User: How can a binder suit a site that mixes oily side chains and glycine-rich loops with charged groups, many of them lysines? The target is a putative tRNA-m1A22 methylase from Lactobacillales.

Target: MDHKQLSKRLERVGEFVPKNAILADIGSDHAYLPANLILNKQIQTAIAGEVVEGPYQSAKHLVAELNLTKQISVRKGDGLEVINSSDNVTAISICGMGGTLIRDILNRGYLQRRLSGKEVLILQANIGEQTLRMWLVDHNYIIENEEIIYENEKTYEIIVAIKSDKNIPLTEEEIMFGPILLKNRTVIFKEKWESELKQDKNILKQLKKSTKDVSQKIADINKKIEMVEEVLK

Starting minibinder: DFYEFYFAYKDNKEAFIEELKEFLDKLDPEDAEYLLLLALLNDDPEAFKAFLKENPDKMSEEFYDALENFFYYDPDEFVDALESALN

Predicted complex (target, then binder):
């Protein structure tokens, strides 16, 4: 993967970025996504945020090598701290991380007033999407779109969210499975949850053999198994 | 620093998996399986951290910090690494 040919996952994330958006890509991998979008003329300006010196320098080197230093601002900082109100960011992408980490990045940025409420959020958690959906609903975001993708023997979910003046609650099922994914029930969605069901049943079996105090974990996974079985009917 | 260790890991998975195997070999088999179950359940970091505190002398403090943060930053990749190390 590079700035010319993104992974299928990141290519699809890029397709959700509105034309002419001012993008902040948080924890960008070598700034590949923002560089790709600018070279394809989908957007004109972006921020690439990195928390660590190595990735920060790698992104800076790519941006300089491509002569994009006027279009892409590479910034070192933790999560949304790289964004200032004067940047007028209209889209934020956060991809390739655990859902708990993405939630914490969003929550810190929310508390620090780094989220104006004008931004479309384009989020791709590798796992823990339920935690992320809960945070979105709790902060008056509407999940406007979702997609599930298969690549390299893994499935990936993309969540597109916008801020609303209204709180629109989601059911427990919509939080677990995704409100849009649940409506669409694509082949990839069904295959993911069939695989998860097999794994969950195996986890339950192993928990029942454990000498640890796991009674709550057993209850929780039994509930998940029942929900997944119902959705797959 | 830990952040630099984790991001350097993304370029050197084989070395991390070898350290992980060494750590897992020092655990009782039941504890190694339980660590995997905690990771698969995607429990909050406190449950994972509490498990590591019960095994304080198995690896360096820096490696324990690396495990906690690896799971936090990329739980899916951590599960894959852990499964590879358990074989």

Expert: It has to cover nonpolar surface while giving buried polar groups partners. This helical binder initially sets helix 3 against the target's I203, K212 and K217, and helices 5 and 6 near its G98, L101 and K154. The binder has 87 residues, so higher numbers always belong to the target; lower ones are the binder's unless stated. All structures and outcomes here are computed predictions, with no measurement behind them.

User: What happens with L37→M in helix 3 and D43→E in the following loop?

Expert: The mutant is less likely to bind, by the model. M37 keeps leucine's contact with Q206 but loses I203. D43 forms a salt bridge with K217, whereas E43 sits near the like-charged D220, and the binder shifts. Either mutation could be responsible.

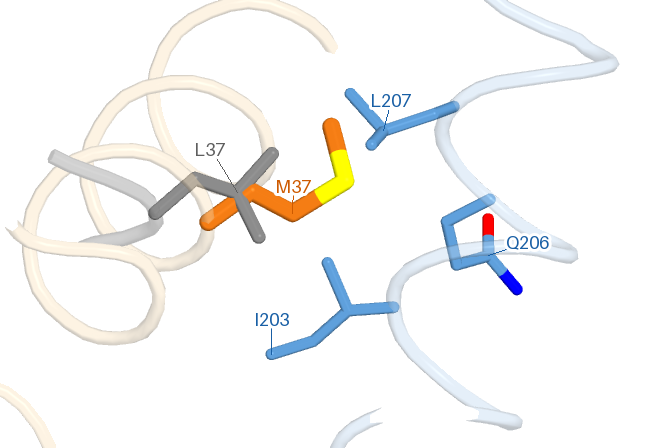
L37→M near target I203, Q206 and L207, with the old side chain gray, the new one orange and target residues blue. In every panel, a dashed line is a polar contact in that particular model; some don't hold up in repeat predictions, and the text doesn't count them.

User: And E30→Q, Y34→M, Y73→V and D76→A together?

Expert: Predicted binding becomes far less likely. Originally, E30 hydrogen-bonds to T211, Y34 rests against K212 and V214, Y73 meets G98 and L101, and D76 pairs with K154. The mutant cannot be placed reliably, so its contacts offer no explanation. The starting design remains the running best.

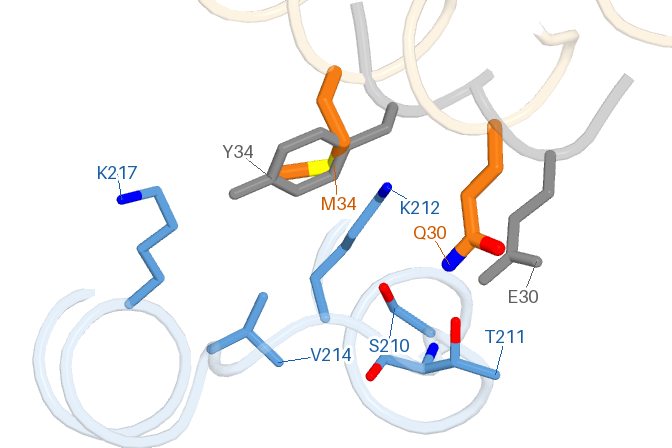
E30→Q and Y34→M, overlaid on the earlier pose, near target T211, K212 and V214.

User: What about L40→R and L41→K in helix 3?

Expert: The model finds this mutant far more likely to bind, and it becomes the running best. Both leucines lie against I203, and L41 also meets K217. R40 instead makes a salt bridge with E196 and a hydrogen bond to Q199, while K41 only grazes G128. The binder shifts, pairing D28 with K212 and E30 with S210. Arginine's reach to an acidic partner plausibly helps, though neither mutation is tested alone.

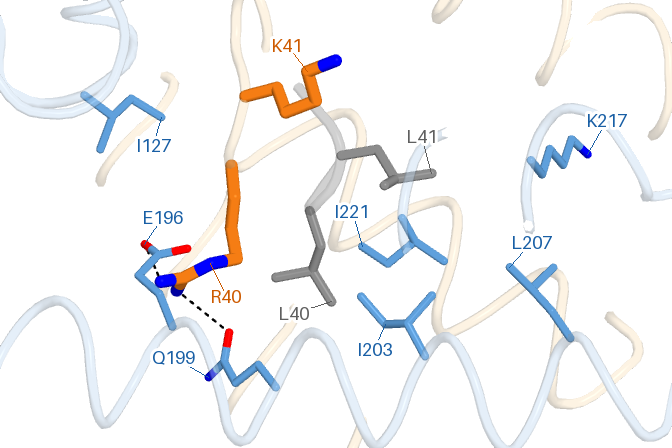
L40→R and L41→K with target E196, Q199, I203 and K217.

User: How do P29→D and Y34→V, in the same helix, fare?

Expert: They make binding less likely in the prediction and are dropped. D29 loses proline's faint contact with Q206. V34 still meets K217, as tyrosine does, but E30 leaves L207 and L37 leaves I221, suggesting that the helix sits less snugly.

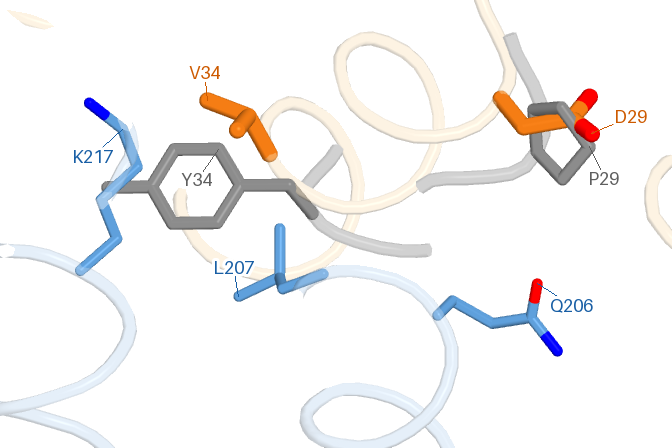
Y34→V and P29→D with target Q206, L207 and K217.

User: What does L37→A do alongside E83→D in helix 6?

Expert: This pair is computed to be less likely to bind than the running best. Leucine nestles against I203 and I221, while alanine scarcely reaches I203. The shorter D83 loses glutamate's hydrogen bond to Q199. Lost reach at either position could explain the result.

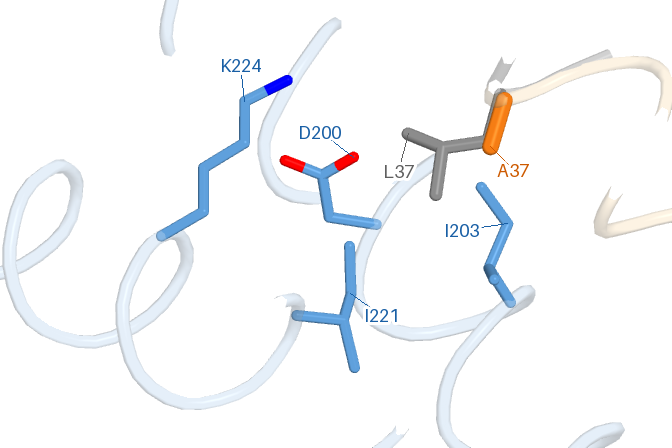
L37→A with target I203 and I221.

User: Suppose E30→L, E33→S and K41→S come with Y72→M in helix 5?

Expert: By the model, binding is less likely, so none is kept. L30 makes nonpolar contacts but loses the hydrogen bond to S210. S33 loses one to N202, and M72 stays against T100 and L101 without tyrosine's bond to D104. Position 41 remains marginal. The missing polar contacts may outweigh the new nonpolar ones.

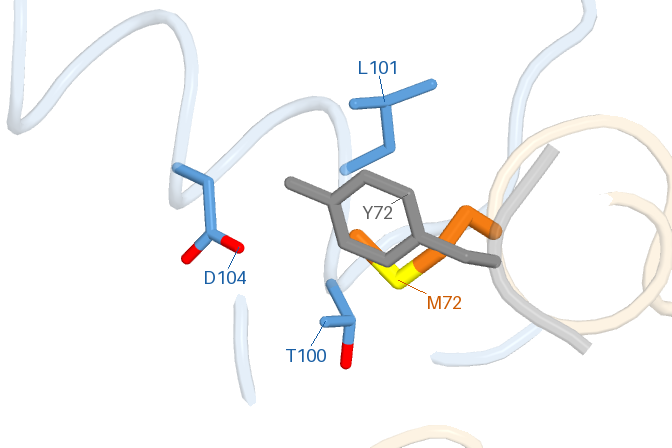
Y72→M with target T100, L101 and D104.

User: And P29→N with E33→A?

Expert: The modelled likelihood of binding is about unchanged, and the running best stays. N29 skims Q206 much as proline does. A33 gives up N202 and I203, keeps Q206 and adds L207, while L36 picks up I203. Glutamate's hydrogen bond to N202 therefore looks dispensable.

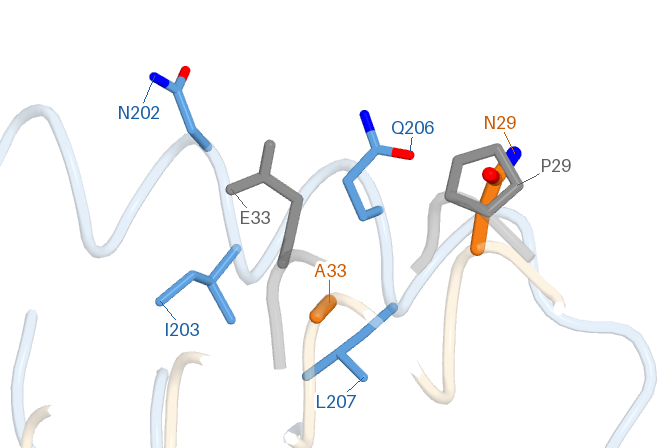
E33→A and P29→N with target N202, I203, Q206 and L207.

User: What comes of E30→A plus N42→L, in the loop after helix 3?

Expert: That mutant is predicted to be far less likely to bind and is discarded. N42 hydrogen-bonds to the backbone of G99 and T100. Leucine fills the same region and keeps a main-chain bond to T100, but its side chain cannot hydrogen-bond. A30 also loses the bond to S210. Leaving those polar groups unpartnered is probably costly, though the two effects cannot be separated.

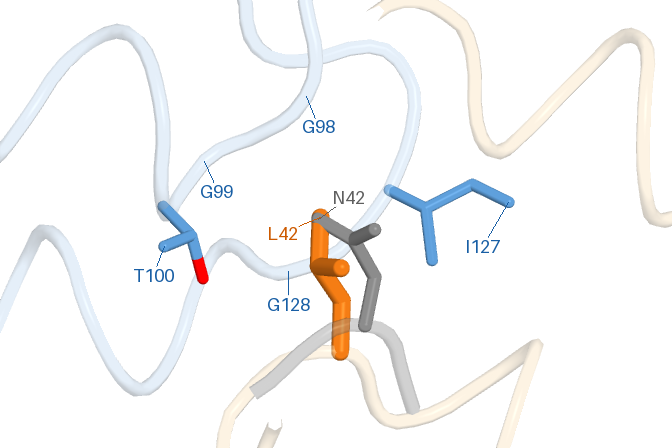
N42→L with target G99, T100, I127 and G128.

User: How about E33→L and Y34→D?

Expert: Together they make the design more likely to bind, by the model, and both carry forward. L33 trades the N202 hydrogen bond for a place against Q206 and L207, a natural neighbour for leucine. Where Y34 simply leans on K217, D34 forms a salt bridge with it. Either match could contribute.

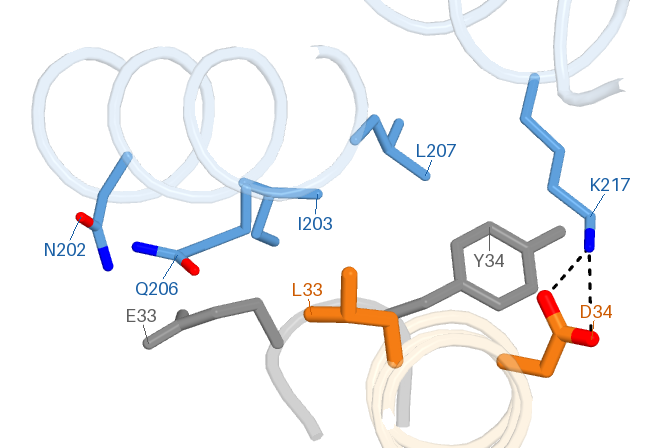
E33→L and Y34→D with target N202, Q206, L207 and K217.

User: What if E30→Q, A39→F, N42→Q and D43→L are combined?

Expert: Binding is far less likely in the model, and the running best is unchanged. Beforehand, E30 bonds to S210 and T211, A39 lightly brushes I127, N42 grips the G99 and T100 backbone, and D43 contacts R103 and T131. Phenylalanine might crowd this region, but the mutant has no dependable placement, leaving the cause open.

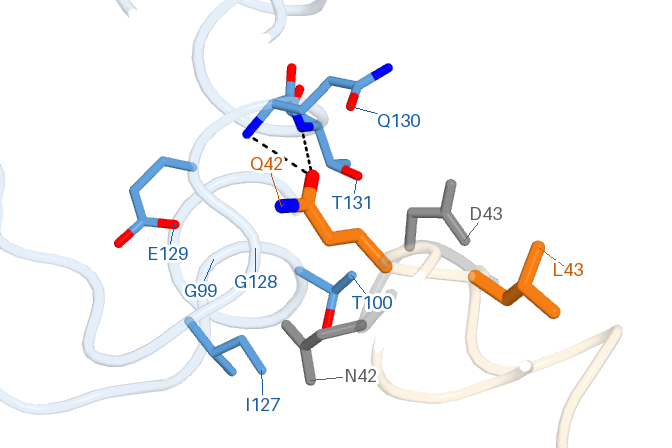
N42→Q and D43→L with target G99, T100, I127 and T131.

User: What about P29→R and K41→Q, with F78→L and E83→N in helix 6?

Expert: The prediction makes this mutant more likely to bind, and it becomes the running best. R29 hydrogen-bonds to Q206, where proline has no lasting contact. Positions 41 and 83 remain at the fringe, by G128 and Q199, and neither residue at 78 engages the target. The new bond is a plausible contributor, but it is not isolated.

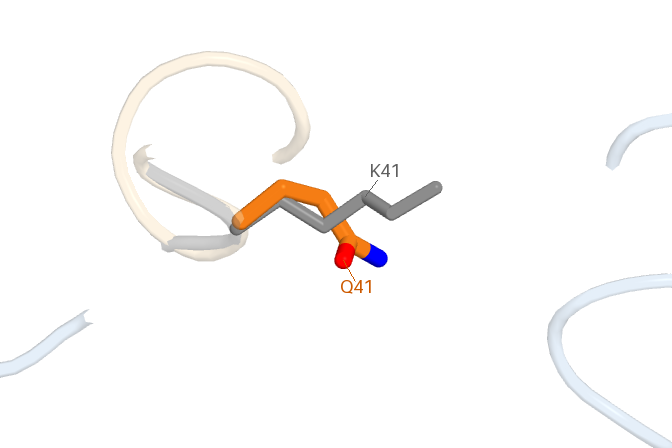
K41→Q, with no target residue near enough to draw.

User: How does N42→Q do with E77→G in helix 6?

Expert: It comes out less likely to bind computationally, so both are left behind. Q42 bonds to T100 and, through its backbone, T131, but loses asparagine's bond to G99. G77 gives up a faint contact with K154. Glutamine may be too long here, or glycine may loosen the helix.

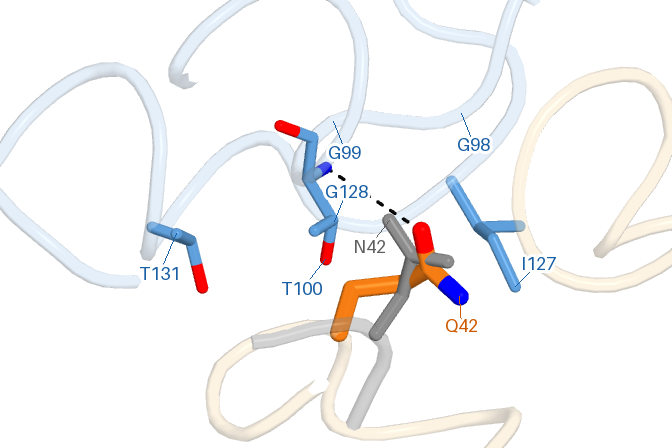
N42→Q with target G99, T100, I127 and T131.

User: And F7→L, D28→W, E30→D and N83→L?

Expert: The model rates this set less likely to bind than the running best. In helix 1, L7 loses phenylalanine's contact with the target's V52, and W28 removes a loop salt bridge to K212. D30 preserves glutamate's contacts, L83 settles against Q199, and D31 takes up K212, apparently without making up for the losses.

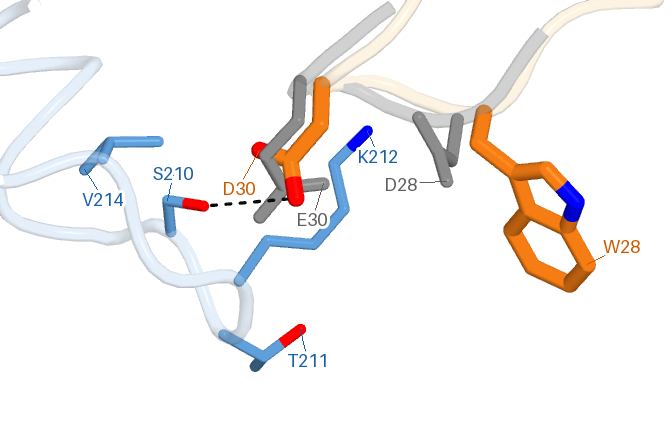
E30→D and D28→W with target S210, T211 and K212.

User: What do A15→L and E19→D in helix 2 change?

Expert: The mutant is about as likely to bind, by the model, and is not adopted. Neither position holds a contact with the target before or after, which fits that outcome.

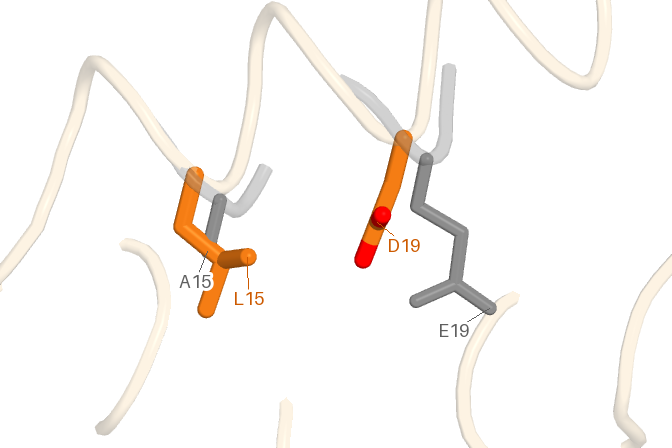
A15→L and E19→D, with no target residue within drawing range.

User: What about D43→S with P45→G in helix 4?

Expert: Predicted binding is about equally likely, so the running best stands. S43 keeps the main-chain bond to R103 and adds one to T100, but leaves T131. G45 retains little of proline's contact with T100, while N42 gains bonds to T100 and T131. Gains and losses may cancel.

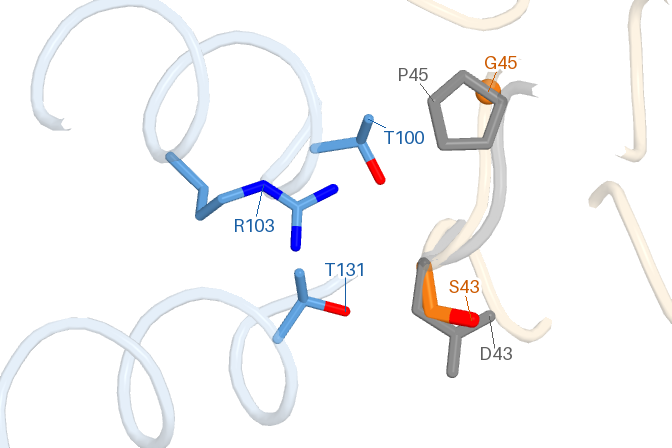
D43→S and P45→G with target T100, R103 and T131.

User: Which design is best overall?

Expert: It carries P29→R, E33→L, Y34→D, L40→R, L41→Q, F78→L and E83→N, and the model finds it far more likely to bind than the start, with a confidently predicted interface.

Final sequence: DFYEFYFAYKDNKEAFIEELKEFLDKLDREDALDLLLLARQNDDPEAFKAFLKENPDKMSEEFYDALENFFYYDPDELVDALNSALN

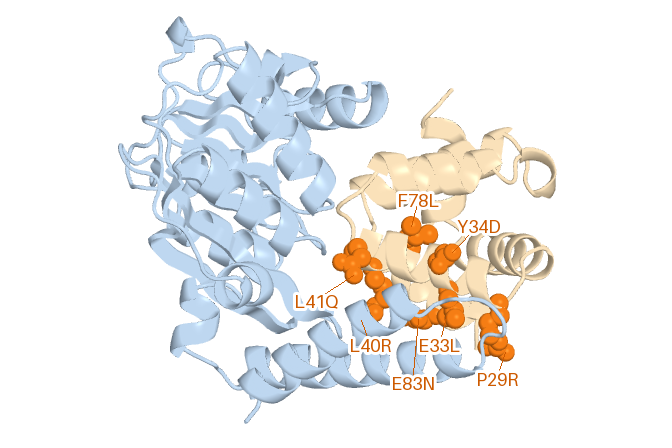
The final complex, with the target pale blue, the binder pale orange and side chains that differ from the start as orange spheres.

User: So what does this target want from a binder?

Expert: The predictions favor a helix 3 that combines nonpolar contacts with matched charges. L33, L36 and L37 cover the target's I203, Q206 and L207. Around them, R40 pairs with E196 and D200, D34 with K217, and the loop's D28 with K212, while R29 and E30 hydrogen-bond to Q206 and S210.

They also favor a short amide, N42, against the G99 and T100 backbone. Aromatic F71, Y72 and Y73 cover T100 and L101, D76 pairs with K154, and Y3 and F7 meet the target's V52.

Because the mutations come in groups, the cautions are inferences: avoid shrinking L37, replacing N42 with leucine or glutamine, or removing the acids at 28 and 30.